# Changing a nanobody against YedF

The target was the sulfurtransferase-like selenium metabolism protein YedF: MVAVGSDEMGIGDSVLGKKLIGSFLYALAEQDEMPRMILFYNAGVRLTVEGSASLEDLRALQSAGVEILSCGLCLDFYGLKETLAVGSVTNMYRIVEIMRTHHTVTP

The starting binder was a nanobody (VHH): QLQLVESGGGLVQAGGSLRLSCTASGSAYLMGWFRQGPGKEREFVASINFGYGTLYYVDSVKGRFTISRDNAKNTLYLQMNSLKSEDTAVYYCAAITEDGDILRRHWGKGTRVTVSS

Co-folded model of the target and the binder:
Amino acid sequence: MVAVGSDEMGIGDSVLGKKLIGSFLYALAEQDEMPRMILFYNAGVRLTVEGSASLEDLRALQSAGVEILSCGLCLDFYGLKETLAVGSVTNMYRIVEIMRTHHTVTP
Amino acid sequence: QLQLVESGGGLVQAGGSLRLSCTASGSAYLMGWFRQGPGKEREFVASINFGYGTLYYVDSVKGRFTISRDNAKNTLYLQMNSLKSEDTAVYYCAAITEDGDILRRHWGKGTRVTVSS
Repeated sequence: MVAVGSDEMGIGDSVLGKKLIGSFLYALAEQDEMPRMILFYNAGVRLTVEGSASLEDLRALQSAGVEILSCGLCLDFYGLKETLAVGSVTNMYRIVEIMRTHHTVTP
Repeated sequence: QLQLVESGGGLVQAGGSLRLSCTASGSAYLMGWFRQGPGKEREFVASINFGYGTLYYVDSVKGRFTISRDNAKNTLYLQMNSLKSEDTAVYYCAAITEDGDILRRHWGKGTRVTVSS
């Protein structure tokens, strides 16, 4: 599974990091091998809401059966819960269970 | 290996209807349809999750196309109504199988749909 904890890929220049996470999700949506789940938490939840440049790619993944989950606490913190545009809301209990029981790729 | 066989393509006048079929040689987690128009990239059309029954459609076909399945025949259908010239494409069946934590996409050979005005 893939866990996205930031709207930037890696630690470095913020502008480049935001471009890279977008490219990562685009490339993931083009694969014939896809993760069962993509989990978004912390600043990563900015990618699953209205206005995100990644919505088209995330919707493509969702339509292929990939489960897209966003941390509800994180959405609330940023005031974004009413604007979730793809996938569903999850909680920290489910996040812990998923991350403990699956091989996790963190971009 | 999962095998996918499409049928039902052909020539139809605008406003007409066609039903596409896709028979799978084995079980799939999700099946769906993509299409590739002349000079265009392959695009998603519709899918159905076989476990939860969830349906997805691209906006341009909502209300005109209906995806369905026959579990006994291991067959996916796409009912295409109110066809437009923009719907002209090769239509590909796709199936998603589960392998642990990986979803794997398999493609059919395609069936051609031509909508004449």

Residues are numbered sequentially along each chain, not by an antibody scheme. Nothing was measured at the bench; all structures and outcomes were computed predictions.

The site on YedF had two main parts. One was a short strand, Glu33 to Pro35, flanked by the loop residues Gln31, Asp32 and Arg36. The other was a helix end, Gln62 to Ala64, running into Gly65 and Val66. Binder residues 101 to 105 lay along the first, while binder Tyr29, Leu30, Phe44, Ser47 and Tyr56 covered the second. Each mutant was made from, and compared with, the best design so far, called the baseline.

Mutant 1. I102Y/R105N changed two residues along the strand. Ile102 had packed against target Glu33, while Arg105 had hydrogen-bonded to the backbone of target Gln31 and Asp32, formed a salt bridge with Asp32 and touched Met34. When the pair was tried, predicted binding dropped sharply. The binder could no longer be placed reliably. Losing arginine's charge and reach beside Asp32 was a plausible cause, though the bulkier Tyr102 may have contributed.

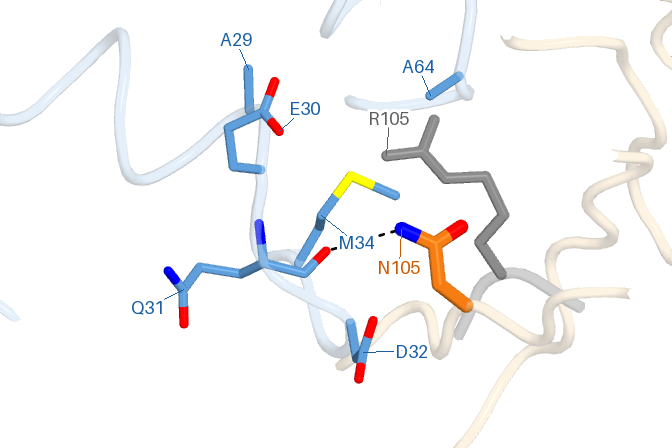
R105N near target Gln31, Asp32 and Met34, with the old side chain gray, the new one orange and target residues blue. Here and below, any dashes link polar atoms that lie close in one sampled model; the text counts only contacts that most of the models share.

Mutant 2. L30W/E98Y replaced Leu30, which rested on target Ala64, and Glu98, which formed a salt bridge with target Arg36. The changes rendered the binder far less sticky in the model. No dependable complex emerged, so there were no new contacts to read. Tryptophan may have been too large for the space beside the helix end.

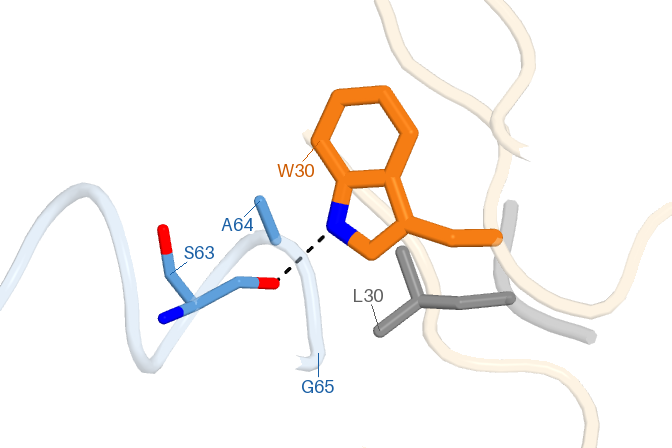
L30W beside target Ser63, Ala64 and Gly65.

Mutant 3. Y56S/I96R altered Tyr56, which hydrogen-bonded to target Gln62 and lay against it and Ser63, and Ile96, which grazed target Met34 and Ala64. The predicted verdict was a severely impaired binder. Its position on YedF became uncertain. Removing an aromatic ring from the helix surface or putting a charge near nonpolar side chains could each have been responsible.

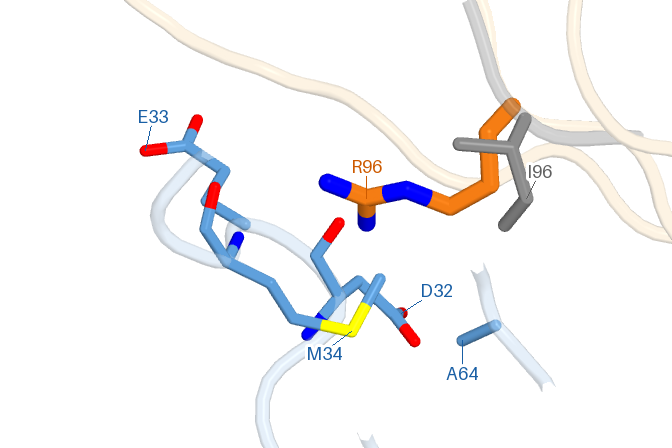
I96R, laid onto the baseline's pose, near target Asp32, Glu33, Met34 and Ala64.

Mutant 4. E98I/R104Y replaced two salt-bridging residues: Glu98, paired with target Arg36, and Arg104, paired with target Glu33. When it came to predicted binding, this combination was much worse. The model settled on no convincing arrangement. Giving up two charge pairs at once may have cost too much, but the separate effects could not be told apart.

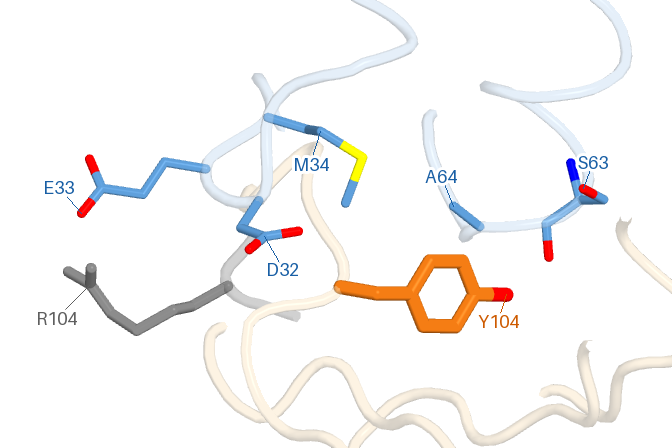
R104Y, laid onto the baseline's pose, near target Asp32, Glu33 and Met34.

Mutant 5. S47Y/E98D enlarged Ser47, which hydrogen-bonded to the backbone of target Ser63, and shortened Glu98, the partner of target Arg36. Given these changes, the binder was expected to bind less well. Asp98 kept the salt bridge, Tyr47 lay against Ser63 and Ala64 without the hydrogen bond, and binder Asp101 stopped packing against target His102. The ring was probably a poor exchange for a small, well-placed hydroxyl.

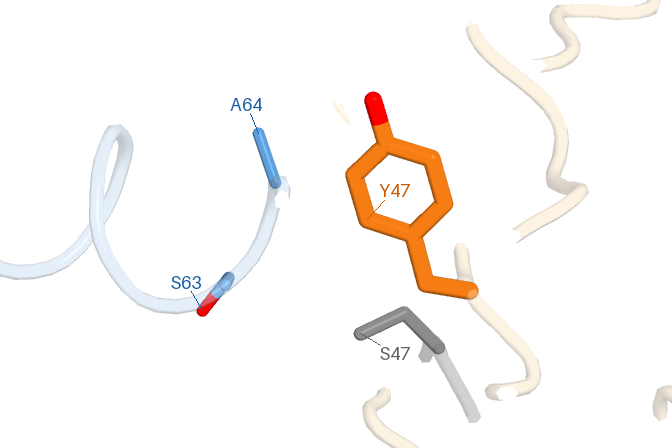
S47Y beside target Ser63 and Ala64.

Mutant 6. N49L/E98I put hydrophobic side chains in place of Asn49, which had no consistent target contact, and Glu98, with its salt bridge to target Arg36. With this pair, binding rose, per the model, and the mutant became the baseline. Leu49 brushed target Gly65, and Ile98 packed against Arg36, whose long side chain offers nonpolar surface as well as charge. Added nonpolar contact may have helped, though neither change was tested alone. The gain came despite binder Asp101 losing its packing with target His102, and binder Arg105 losing its Gln31 hydrogen bond and Asp32 salt bridge.

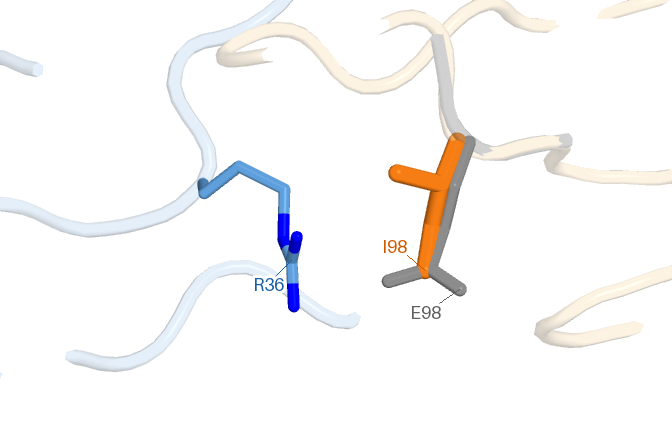
E98I beside target Arg36.

Mutant 7. Y29G/R105Q changed Tyr29, which lay on target Gly65 and hydrogen-bonded to its backbone, and Arg105, which still held the backbone of target Asp32 and touched Met34. The pair left the modelled binder much less sticky. No trustworthy pose remained. Glycine has no side chain to cover Gly65, and glutamine is shorter than arginine and neutral, so both parts of the interface may have suffered.

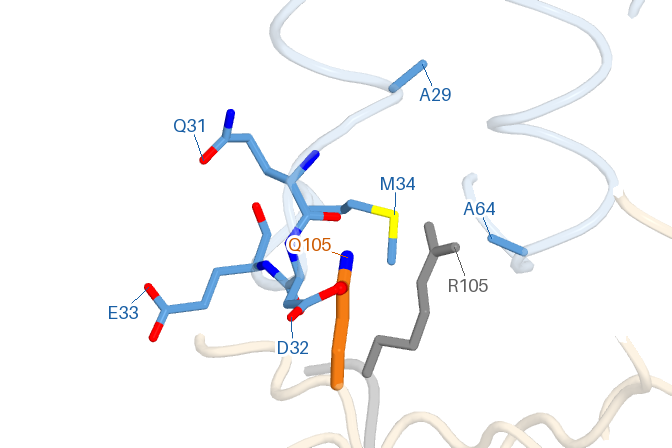
R105Q, laid onto the baseline's pose, near target Gln31, Asp32 and Met34.

Mutant 8. D101H/R104H replaced Asp101, whose backbone bonded to that of target Arg36, and Arg104, the salt-bridge partner of target Glu33. The computed verdict was an impaired binder. Yet His101 kept the backbone bond and added packing and a hydrogen bond with target His102, His104 hydrogen-bonded to Glu33, and binder Arg105 regained its lost contacts. Losing the positive charge at 104 near an acidic patch may have outweighed those additions.

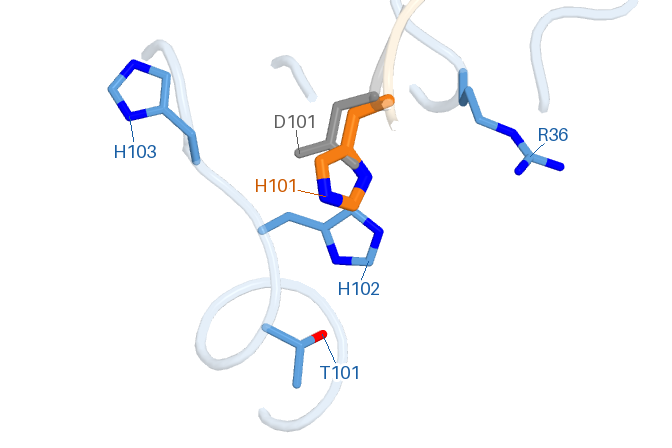
D101H near target Arg36, His102 and His103.

Mutant 9. F50V/R104K changed Phe50, which made no lasting contact with YedF, and Arg104, which packed and paired with target Glu33. As for predicted binding, it stayed about where it was, and the baseline was kept. Val50 also made no regular contact, and Lys104 lay against Glu33 without a salt bridge. This suggested that the bridge itself was dispensable when a long, positive side chain remained.

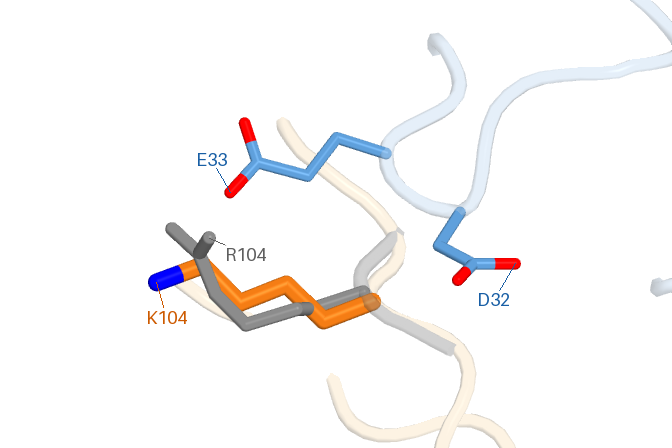
R104K beside target Asp32 and Glu33.

Mutant 10. L30I/L103Y altered two leucines. Leu30 sat on target Ala64, while Leu103 shared a backbone hydrogen bond with target Met34 and nestled among Met34, Arg36, Gly65 and Val66. With these changes, the binder was predicted to bind far worse. It found no well-defined position. Leu103 had joined the two parts of the site, where tyrosine may not have fitted, although Ile30 could also have done harm.

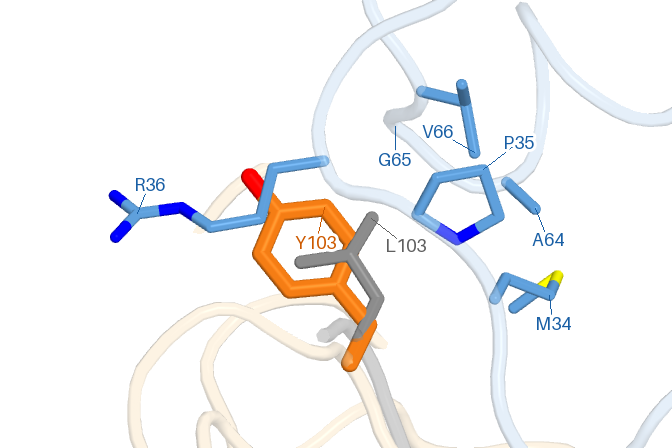
L103Y among target Met34, Arg36, Gly65 and Val66.

Mutant 11. Y29T/I102N replaced Tyr29, which covered and hydrogen-bonded to target Gly65, and Ile102, which leaned on target Glu33. Once these were tried, modelled binding fell steeply. Asn102 added a hydrogen bond to Glu33, but Thr29 made no stable contact. Binder Phe44 and Tyr56 lost their packing with target Ser63 and Gln62, respectively, and binder Asp99 came near the like-charged Glu33. Losing the tyrosine plausibly loosened the hold on the helix end.

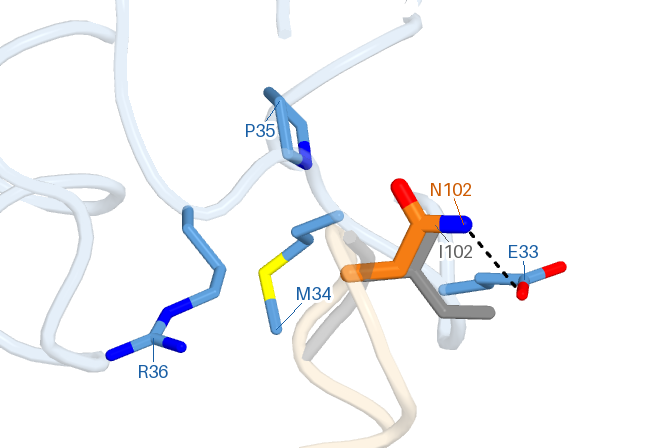
I102N near target Glu33, Met34 and Pro35.

Mutant 12. L30Y/Y56R changed two residues facing the target helix, Leu30 on Ala64 and Tyr56 on Gln62 and Ser63. Together they made the binder far less sticky in the prediction. The complex was too uncertain to interpret. A ring at 30 may have crowded the helix, and a flexible arginine may have substituted poorly for the flat face of Tyr56.

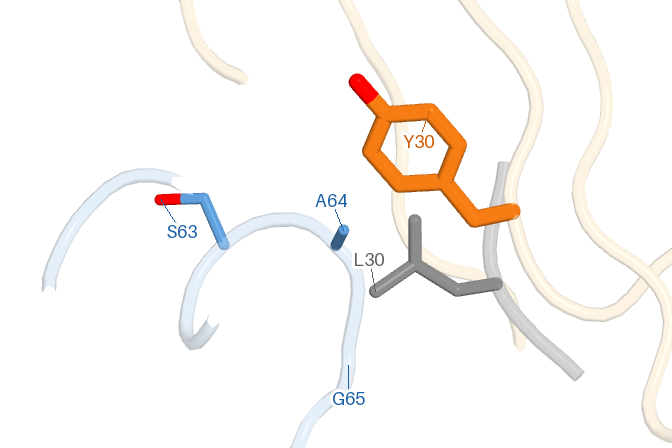
L30Y beside target Ser63, Ala64 and Gly65.

Mutant 13. A28T/I96V changed Ala28, which had no persistent target contact, and trimmed Ile96, which only skimmed target Met34 and Ala64. The model's verdict was an improved binder, and this became the baseline, retaining N49L/E98I. Thr28 made no regular contact and Val96 just grazed Ala64, so their own contacts did not explain the gain. Binder Arg105, however, recovered its hydrogen bond to target Gln31 and salt bridge with Asp32, perhaps because the loop sat better.

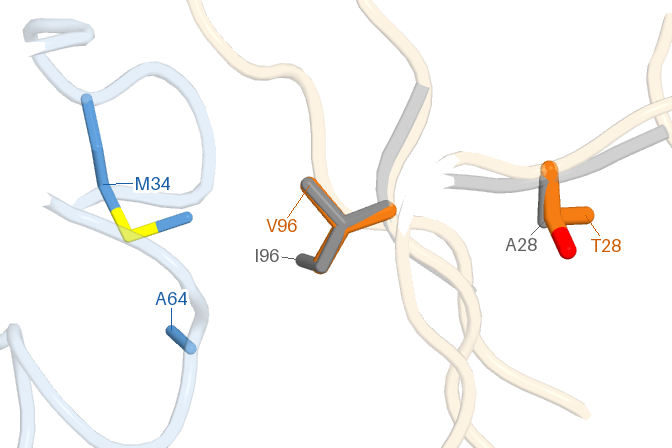
A28T/I96V with target Met34 and Ala64.

Mutant 14. L30N/R104K replaced Leu30, resting on target Ala64, and Arg104, paired with target Glu33. For this combination, predicted binding got worse. Asn30 still touched Ala64 and added a hydrogen bond to the backbone of target Ser63, while Lys104 kept the packing but lost the salt bridge. Since R104K had seemed tolerable in mutant 9, the likelier cost was a polar amide against alanine's methyl group.

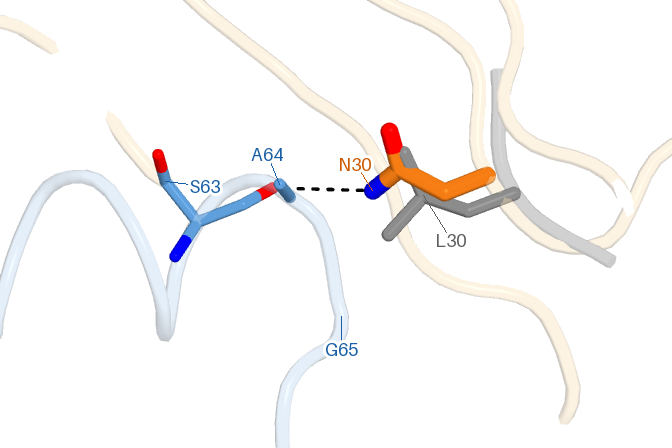
L30N beside target Ser63, Ala64 and Gly65.

Mutant 15. L30I/I98L swapped isomers at Leu30, on target Ala64, and Ile98, on target Arg36. Given this pair, the binder was expected to bind much more weakly. Both new residues kept those partners, but binder Tyr29 lost its hydrogen bond and packing with target Gly65. Isoleucine branches closer to the backbone than leucine and, at 30, may have displaced its neighbour, though I98L could not be excluded.

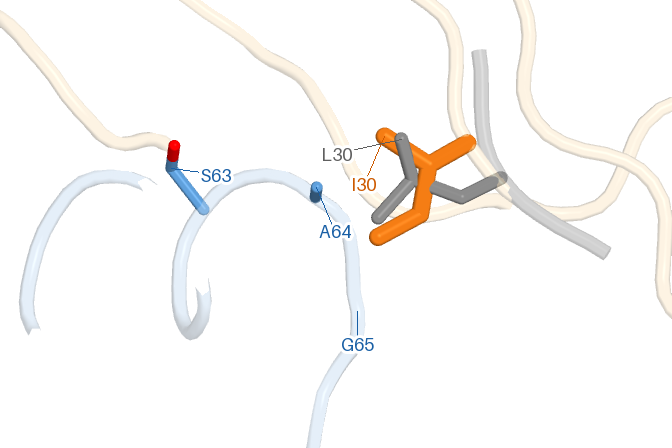
L30I beside target Ser63, Ala64 and Gly65.

Mutant 16. S47R/V96A changed Ser47, hydrogen-bonded to the backbone of target Ser63, and Val96, in light contact with target Ala64. With the two tried together, binding fell heavily, per the model. No reliable placement was found. Arginine probably needed more room than serine's position offered, consistent with mutant 5, and alanine at 96 may have given the binding loop too little support.

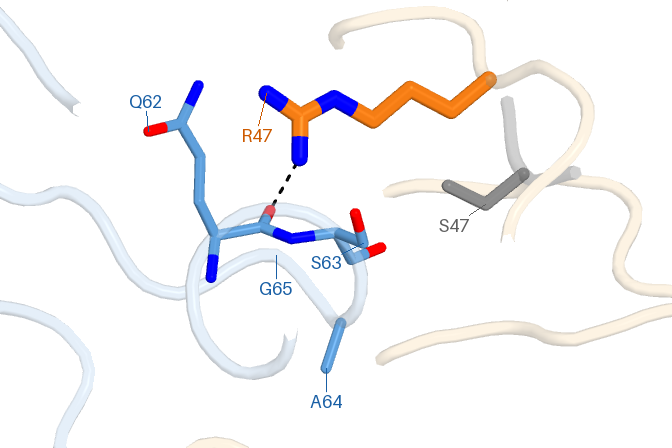
S47R near target Gln62, Ser63 and Ala64.

Mutant 17. I102M/L103I altered Ile102, against target Glu33, and Leu103, among target Met34, Arg36, Gly65 and Val66. The changes rendered the binder less sticky, as computed. Ile103 kept the same partners and the Met34 backbone bond, Met102 additionally reached target Met34 and Pro35, and binder Asp101 again packed against target His102. These contacts did not account for the loss; a subtler mismatch in shape was possible.

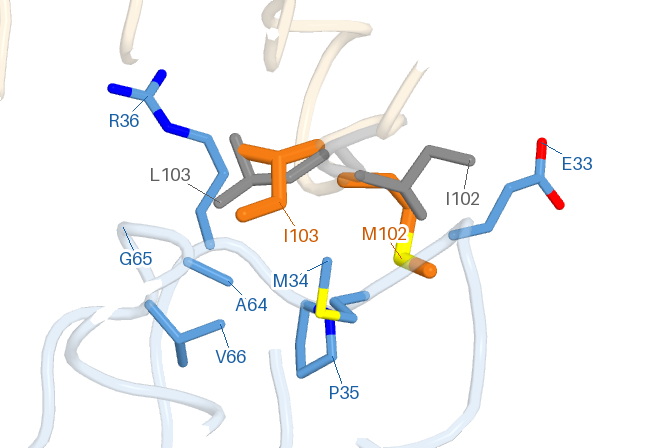
I102M/L103I among target Glu33, Met34, Pro35, Arg36, Gly65 and Val66.

Mutant 18. L30F/R105Y put aromatic rings in place of Leu30, on target Ala64, and Arg105, which engaged target Gln31, Asp32 and Met34. When it came to binding, the prediction was far worse. The binder had no clear pose. Crowding at 30 and loss of the charge at 105 were both plausible causes, in line with earlier mutants at these positions.

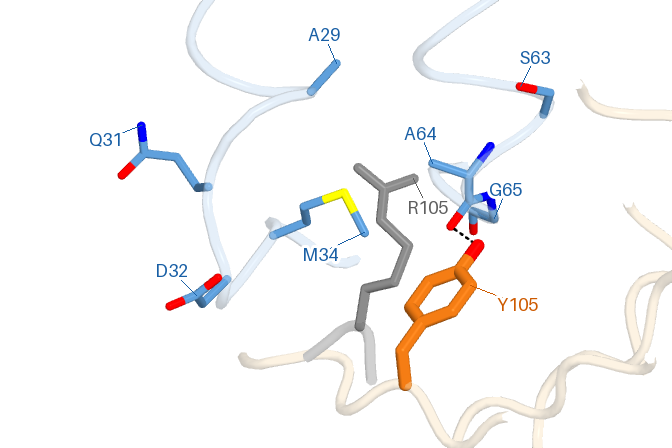
R105Y near target Gln31, Asp32 and Met34.

The best design was mutant 13, carrying A28T/N49L/I96V/E98I. It had a confidently modelled interface and was predicted to bind far better than the starting nanobody.

Its sequence was: QLQLVESGGGLVQAGGSLRLSCTASGSTYLMGWFRQGPGKEREFVASILFGYGTLYYVDSVKGRFTISRDNAKNTLYLQMNSLKSEDTAVYYCAAVTIDGDILRRHWGKGTRVTVSS

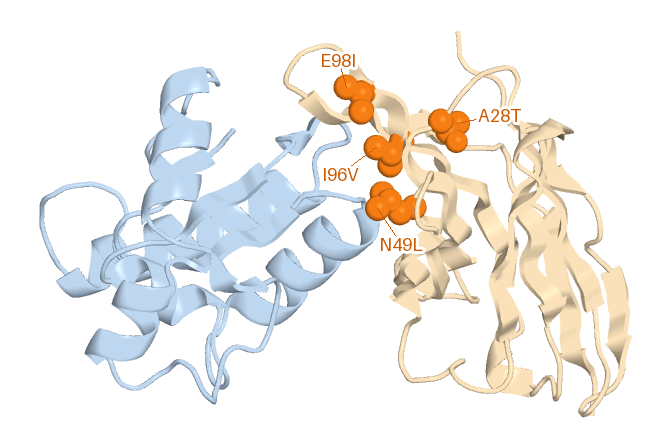
The whole final complex, with YedF pale blue, the binder pale orange and the side chains that differ from the start as orange spheres.

Along the YedF strand, the predictions favored backbone pairing supported by well-fitted side chains. Binder Leu103 bonded to the backbone of target Met34 and reached across to Gly65 and Val66. Binder Arg105 and Trp107 held target Asp32, while binder Ile102 and a long, positive residue at 104, arginine or possibly lysine, lay against target Glu33. At the helix end, they favored binder Tyr29 on target Gly65, Leu30 on Ala64, a small Ser47 bonding to the backbone of Ser63, and the rings of Phe44 and Tyr56 against the helix.

The predicted gains came in pairs around these main contacts: hydrophobic residues at binder positions 49 and 98, and threonine at 28 with valine at 96. The predictions disfavored mutants that replaced Leu30, Ile102, Leu103 or Arg105, removed the ring at 29 or 56, enlarged Ser47, or took the positive charge from 104. Because every change came with a partner, these preferences remained inferences. Extra contacts alone did not ensure better predicted binding, and even exchanges between leucine and isoleucine could be costly.